Client: My target is a STAS domain-containing protein from Mycobacteriaceae, and my binder is a 120-residue nanobody.

Target sequence: MAVVSFTGTLDMRTTPQLMHALDAVIAQQPSAVIADLSSVDFMASAGMTVLITADEKCSAQTRFGVVTPDPITSRPMRLIGLHDFVSMFETLDEAVTALGGDDQPEPDQPSSAAPPPEPAPS

Starting nanobody: QVQLQESGGGLVQPGGSLRLSCAASGSIRKILSMGWYRQTPGNQRELVATINTKGKIDYADSLKGRFTISRENAENTVYLQMNSLKPEDTAIYYCKYLVILTTGDLDLYWGQGTQVTVSS

The predicted pose of the binder on its target:
């Protein structure tokens, strides 16, 4: 399980750094990736696009979740319906509990009977 | 910068069927979610069905089994198959899209609505 924390503003200028950090963590194929936005004080739509993109890059074996305790981040995401697409949590502890309790074996990947390893890039 | 074209509404007798469609066009990079809502006069829009690119489908409980949502990715189109229609299904039906625009922005779009009338 990996946690990526961000602070400050998520907009067009800063989201490349967010995406790069998430890409690096996803490439390690952890059981789960958590984007912790508890210290983010502004979220533009570009930030939400990065979260959706990161979730899509996660393999079937990697779960993705977002921590948004502050309405300044969670309200815009809910207004556009992002919670129907990406798992959102109010606290890091909730995210760890929900995503960390169901580990899958890395070399014993899902398949039709016993699913084959996910050939995800990096 | 996105336009939604709804079709398939109209007048039908009780027990009949209709298939609604909603095609999206414009500056779309990716469609994330599509859905159908309906509204009767004096009431708020209510959920009918949604489908997302992860294959998650949600229906309003009262409509489960009679209505089926589906999509055609190649044509950016969502459908609603409505079977066993009842007079209480009479409403204006709206499609809704959640999209990533070619600018990278994330936005919601609503159709203008199509009337469905179920009466003998």
């Amino acid at each position: 399980m990996a946690v990526v924390s961000f602070t400050g503003t998520l907009d067009m200028r800063t989201t490349p750094q967010l995406m790069h950090a998430l890409d690096a963590v996803i490439a390690q194929q952890p059981s789960a990736v958590i984007a912790d936005l508890s210290s983010v004080d502004f979220m533009a739509s570009a930030g939400m696009t990065v979260l959706i993109t990161a979730d899509e890059k996660c393999s079937a074996q990697t779960r993705f979740g977002v921590v948004t305790p502050d309405p300044i981040t969670s309200r815009p995401m809910r207004l556009i319906g992002l919670h129907d697409f990406v798992s959102m949590f109010e606290t890091l502890d909730e995210a760890v509990t929900a995503l960390g309790g169901d580990d899958q074996p890395e070399p014993d990947q899902p398949s039709s009977a016993a699913p084959p390893p996910e050939p995800a890039p990096s | 910068q996105v336009q939604l074209q709804e079709s398939g509404g109209g007048l039908v007798q009780p027990g009949g069927s209709l298939r609604l469609s909603c095609a999206a066009s414009g500056s779309i990079r990716k469609i994330l979610s599509m859905g159908w809502y309906r509204q009767t006069p004096g009431n708020q829009r209510e959920l009918v069905a949604t489908i997302n690119t992860k294959g998650k489908i949600d229906y309003a409980d009262s409509l489960k089994g009679r209505f089926t949502i589906s999509r055609e990715n190649a044509e950016n189109t969502v459908y609603l198959q409505m079977n066993s229609l009842k007079p209480e299904d009479t409403a204006i039906y709206y499609c809704k899209y959640l999209v990533i625009l070619t600018t990278g922005d994330l936005d919601l779009y609503w159709g203008q609505g199509t009337q469905v009338t179920v009466s003998s």

What is the site like?

Consultant: It is mostly helical, with a few loop residues. The starting nanobody has no reliable pose on the target. All structures and outcomes here come from computation, not from laboratory measurement. Numbering is sequential along each chain.

Client: What does Asp105→Ser/Leu108→Val do in the nanobody's CDR3?

Consultant: Predicted binding is essentially unchanged. Neither version settles into a credible pose, so there are no contacts to compare, and the starting design remains the current lead.

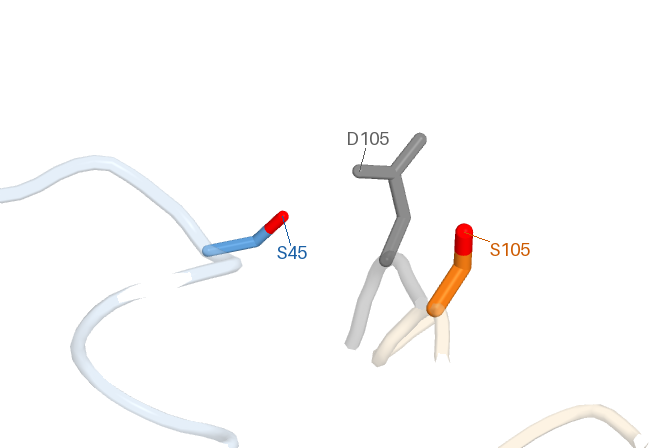
Asp105→Ser near target Ser45, with the old side chain gray, the new one orange and target residues blue. The close-ups each come from a single predicted structure, whose polar contacts are dashed; the text goes by what most predictions agree on, which may be fewer bonds.

Client: And Leu32→Lys/Lys54→Leu, in CDR1 and CDR2?

Consultant: Predicted affinity is lower, so the pair is dropped. With no dependable pose before or after, contacts cannot say why.

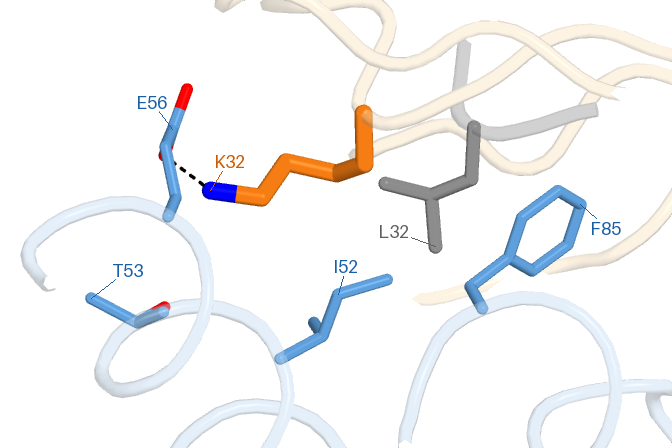
Leu32→Lys beside target Ile52, Thr53, Glu56 and Phe85.

Client: What about Leu32→Tyr/Leu108→Asp?

Consultant: Predicted binding is greatly improved, making this the current lead. A well-defined pose appears: Tyr32 rests against target Ile52 and Phe85 and hydrogen-bonds to target Asp55, while Asp108 lies against target Ile80. Tyrosine plausibly suits a spot where hydrophobic surface borders an acid, since it offers both a ring and a hydroxyl. This candidate cannot divide the credit between its mutations.

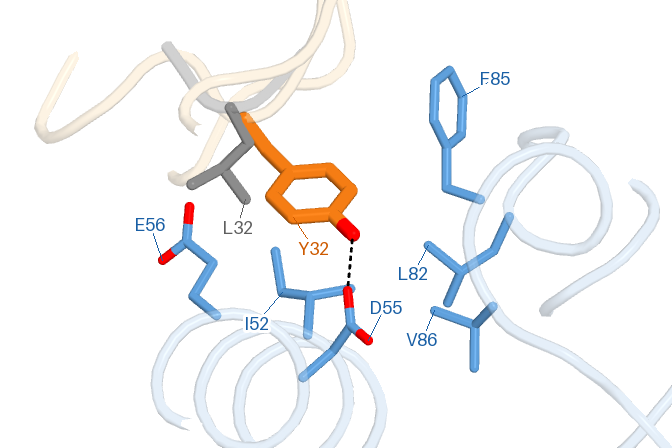
Leu32→Tyr, with the designs superimposed, among target Ile52, Asp55, Leu82 and Phe85.

Client: How does Ser33→Tyr/Thr103→Ile fare?

Consultant: It is expected to reduce affinity sharply and is not kept. Ser33 in CDR1 touches target Phe85, and Thr103 in CDR3 only grazes target Met12; after the mutations, the pose is uncertain. Tyrosine may crowd a space suited to a small residue, though Ile103 could contribute.

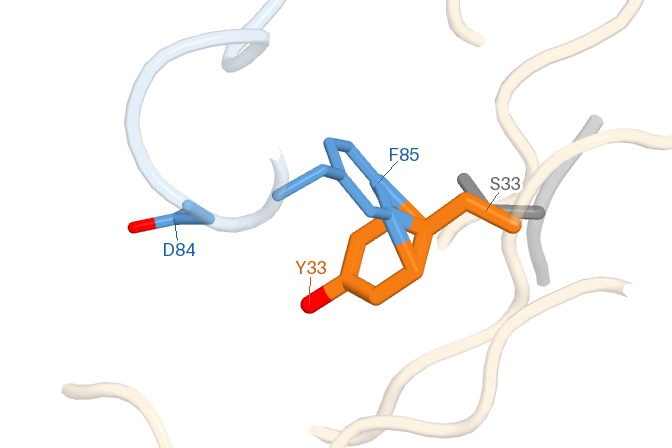
Ser33→Tyr beside target Asp84 and Phe85.

Client: What happens with Thr50→His in CDR2?

Consultant: Predicted affinity is higher, and this becomes the current lead. Threonine contacts only target Phe85, whereas histidine reaches target Asp84 too. The binder's Asn52 also comes against Phe85, although its Tyr37 loses a hydrogen bond to Asp84. A polar ring probably fits well beside neighboring acidic and aromatic residues.

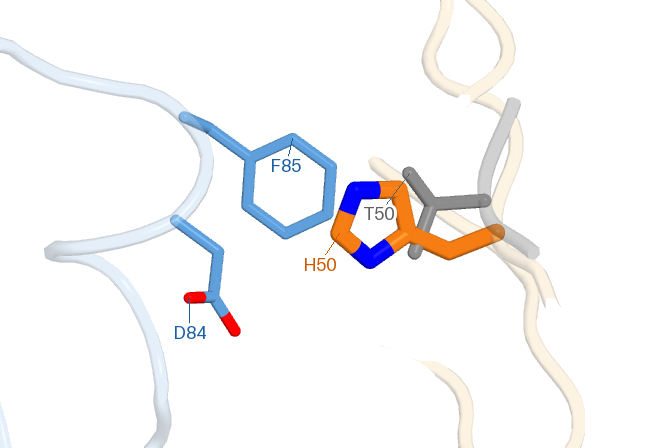
Thr50→His beside target Asp84 and Phe85.

Client: And Tyr32→Leu/Thr53→Tyr?

Consultant: Predicted binding is much reduced, so the current lead stands. Leu32 keeps the contacts with target Ile52 and Phe85 but cannot hydrogen-bond to target Asp55. Tyr53 bonds to Asp55 and lies against target Glu56 and Phe85, replacing threonine's hydrogen bond to Glu56. The pose moves, and His50 loses target Asp84 and Phe85. Even a new salt bridge from binder Lys54 to Asp55 apparently cannot compensate.

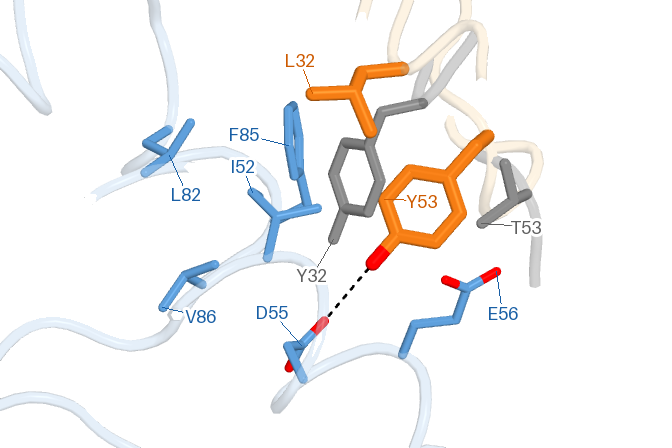
Tyr32→Leu/Thr53→Tyr near target Ile52, Asp55, Glu56 and Phe85.

Client: What comes of Ser33→Tyr/Asn52→Ser/Asp108→Thr?

Consultant: Predicted affinity is far lower, and none is retained. In a shifted pose, Tyr33 contacts target Ile52 and Phe85 and bonds to target Asp55, while Tyr32 loses Asp55 and Phe85. Ser52 gives up asparagine's contact with Phe85, and Thr108 scarcely reaches target Ile80. The new tyrosine seems to displace its neighbor, but any of the three could be costly.

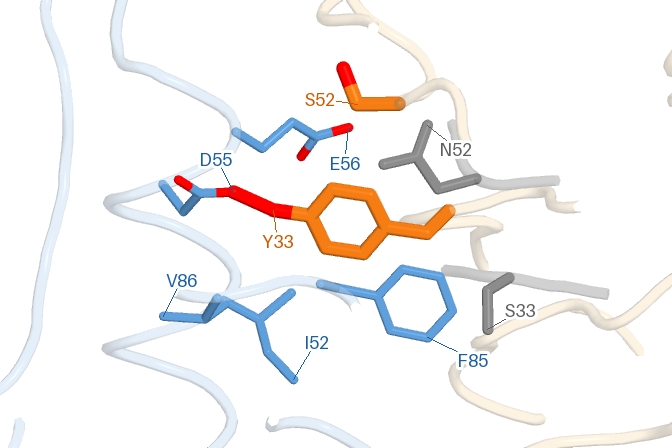
Ser33→Tyr/Asn52→Ser near target Ile52, Asp55 and Phe85.

Client: How about Leu98→Asn/Asp105→Asn/Asp108→Lys, all in CDR3?

Consultant: This set is expected to reduce affinity greatly and is discarded. In the current lead, Leu98 covers target Ile80 and Phe85, Asp105 touches target Ser45, and Asp108 meets Ile80. The candidate has no trustworthy pose. Putting a polar amide against hydrophobic residues is a plausible cause, as is reversing the charge at position 108.

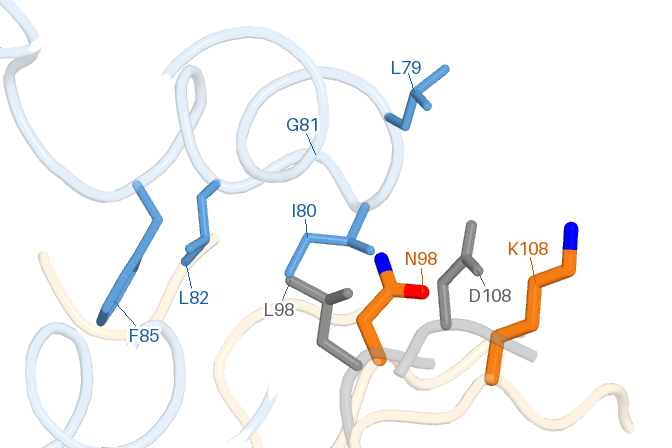
Leu98→Asn/Asp108→Lys near target Ile80, Leu82 and Phe85.

Client: And Asn52→Ser/Leu106→Asn?

Consultant: Predicted binding is strongly reduced, so these are left behind. No clear pose remains. In the current lead, Asn52 touches target Phe85, and Leu106 in CDR3 nestles among target Met48, Thr49, Ile52, Ile80 and Leu82, its backbone bonding to target Ser45 and Thr49. Asparagine likely fits that greasy patch poorly, though Ser52 may share the blame.

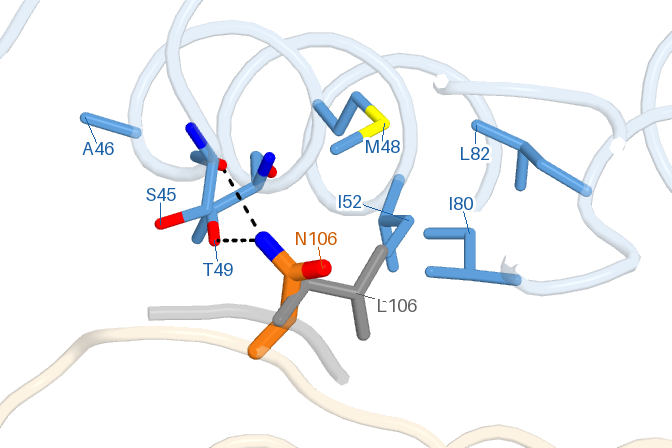
Leu106→Asn among target Met48, Thr49, Ile52, Ile80 and Leu82.

Client: What does Thr53→Ile/Ile100→Pro do?

Consultant: Predicted affinity falls steeply, and the current lead stays. Thr53 hydrogen-bonds to target Glu56, and Ile100 leans on target Thr49 and Ile52; the candidate cannot be placed reliably. Proline restricts the backbone and may distort CDR3, but the pair does not isolate that effect.

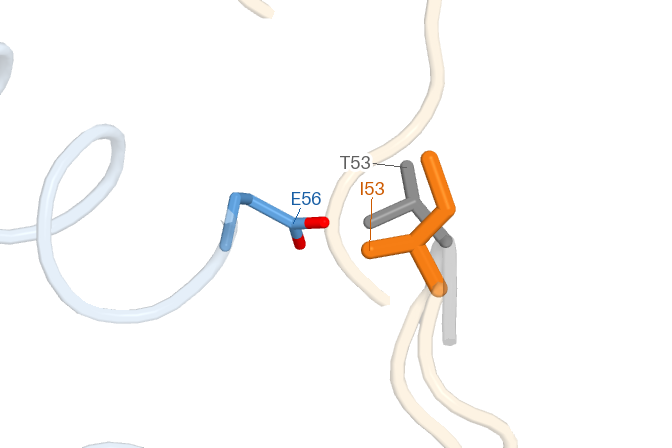
Thr53→Ile beside target Glu56.

Client: What about Tyr32→Leu alone?

Consultant: Predicted affinity is much lower, so tyrosine stays. Leucine retains target Ile52 but loses target Phe85 and the hydrogen bond to target Asp55. Elsewhere, binder Lys54 leaves target Glu56, and binder Asp105 and Leu106 lose their hold on target Ser45. This isolates Tyr32 as important and suggests that it steadies the wider interface.

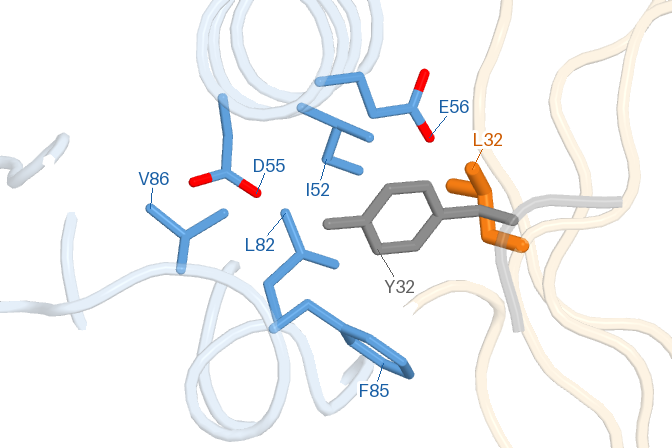
Tyr32→Leu near target Ile52, Asp55, Glu56 and Phe85.

Client: And Asp105→Ser alone?

Consultant: Predicted binding is about the same, so the current lead keeps aspartate. Its contact with target Ser45 gives way to serine's faint brush with Ser45 and Thr49, while binder Lys54 gains a hydrogen bond to the backbone of target Cys58. The charge at position 105 appears dispensable.

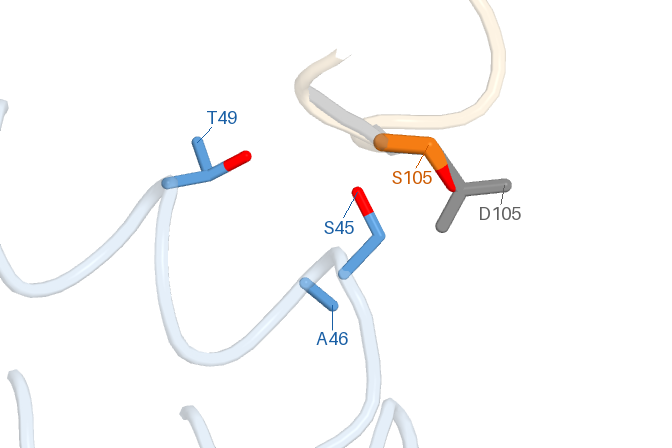
Asp105→Ser near target Ser45, Ala46 and Thr49.

Client: How does Leu106→Gln fare?

Consultant: It is expected to reduce affinity markedly and is set aside. Leucine's contacts with target Met48, Ile52, Ile80 and Leu82 give way to an unresolved pose. Glutamine is of broadly similar size, so the likely problem is burying its polar amide, consistent with the Asn106 candidate.

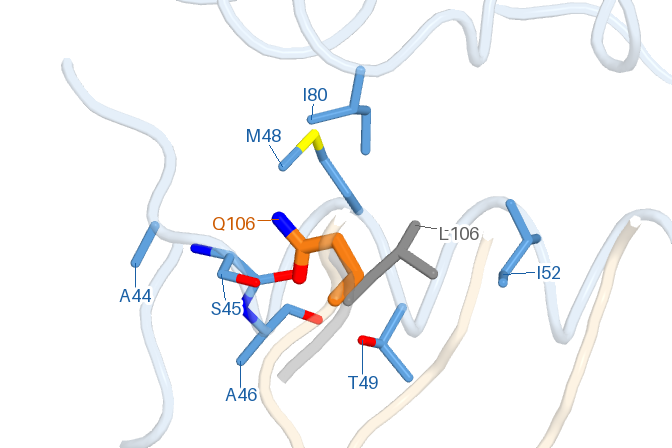
Leu106→Gln, with the designs superimposed, among target Met48, Thr49, Ile52 and Ile80.

Client: What happens with Ser33→Ala/Asn52→Asp/Thr53→Ile?

Consultant: Predicted binding is improved, and all three enter the current lead. Ala33 and Asp52 touch target Phe85, as their predecessors do. Ile53 trades a hydrogen bond with target Glu56 for packing against it, and Tyr32 now also reaches target Leu82. The fit may be snugger, but no single mutation can take the credit. Since Ile53 is tolerated here, Pro100 looks the likelier problem in the earlier pair.

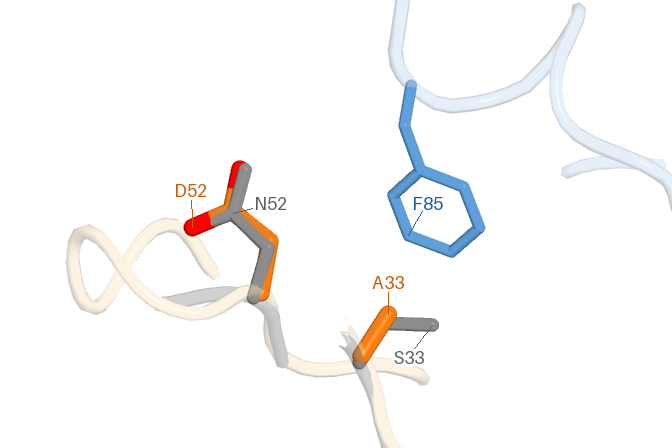
Ser33→Ala/Asn52→Asp, with the designs superimposed, beside target Phe85.

Client: And Leu98→Phe/Gly104→Tyr?

Consultant: Predicted affinity is far lower, so neither is adopted. Phe98 adds target Gly81 and Leu82 to leucine's contacts with Ile80 and Phe85. Tyr104 touches target Ala46 but lacks glycine's backbone hydrogen bond to target Thr49. As the pose shifts, binder Tyr32, Ile100 and Asp105 lose target Leu82, Thr49 and Ser45, respectively. Extra bulk at either position may push the loops out of place.

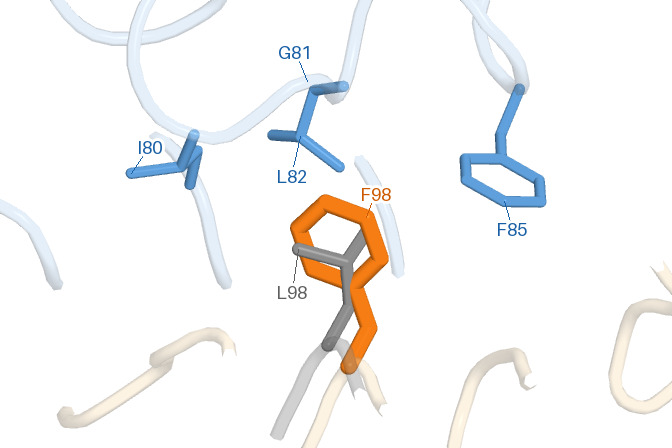
Leu98→Phe near target Ile80, Gly81, Leu82 and Phe85.

Client: Which design is best overall?

Consultant: The one carrying Leu32→Tyr/Ser33→Ala/Thr50→His/Asn52→Asp/Thr53→Ile/Leu108→Asp. Its predicted affinity is far higher than the starting design's, and its interface is modelled with confidence.

Final nanobody: QVQLQESGGGLVQPGGSLRLSCAASGSIRKIYAMGWYRQTPGNQRELVAHIDIKGKIDYADSLKGRFTISRENAENTVYLQMNSLKPEDTAIYYCKYLVILTTGDLDDYWGQGTQVTVSS

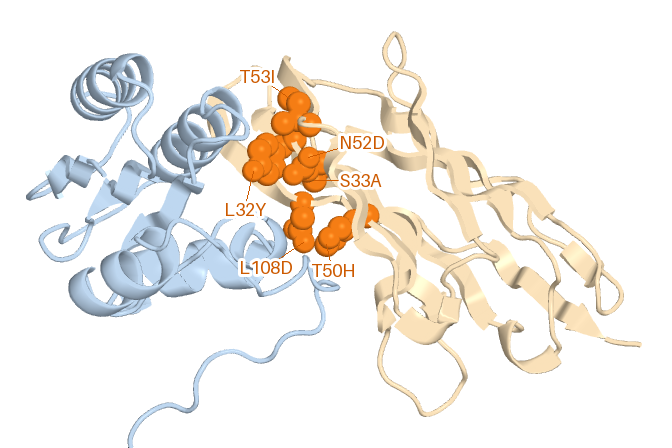
The final complex, with the target pale blue, the binder pale orange and side chains that differ from the start as orange spheres.

Client: So what does this target want from a binder?

Consultant: The predictions favor covering its hydrophobic patch of Met48, Ile52, Ile80, Leu82 and Phe85 while meeting the polar rim. On the binder, single mutations best support a hydrophobic leucine at 106, a tyrosine at 32 that also bonds to target Asp55, and a histidine at 50 against target Asp84 and Phe85.

With less direct evidence, they favor a small residue at 33, aliphatic side chains at 98 and 100, glycine at 104 and aspartate at 108. Binder Lys30 and Lys54 meet the rim around target Glu56, while position 105 accepts aspartate or serine.

They argue against polar amides at 106 and leucine at 32. Tyrosine at 33, 53 or 104, proline at 100, and asparagine or phenylalanine at 98 also warrant caution, although each appears only alongside other mutations.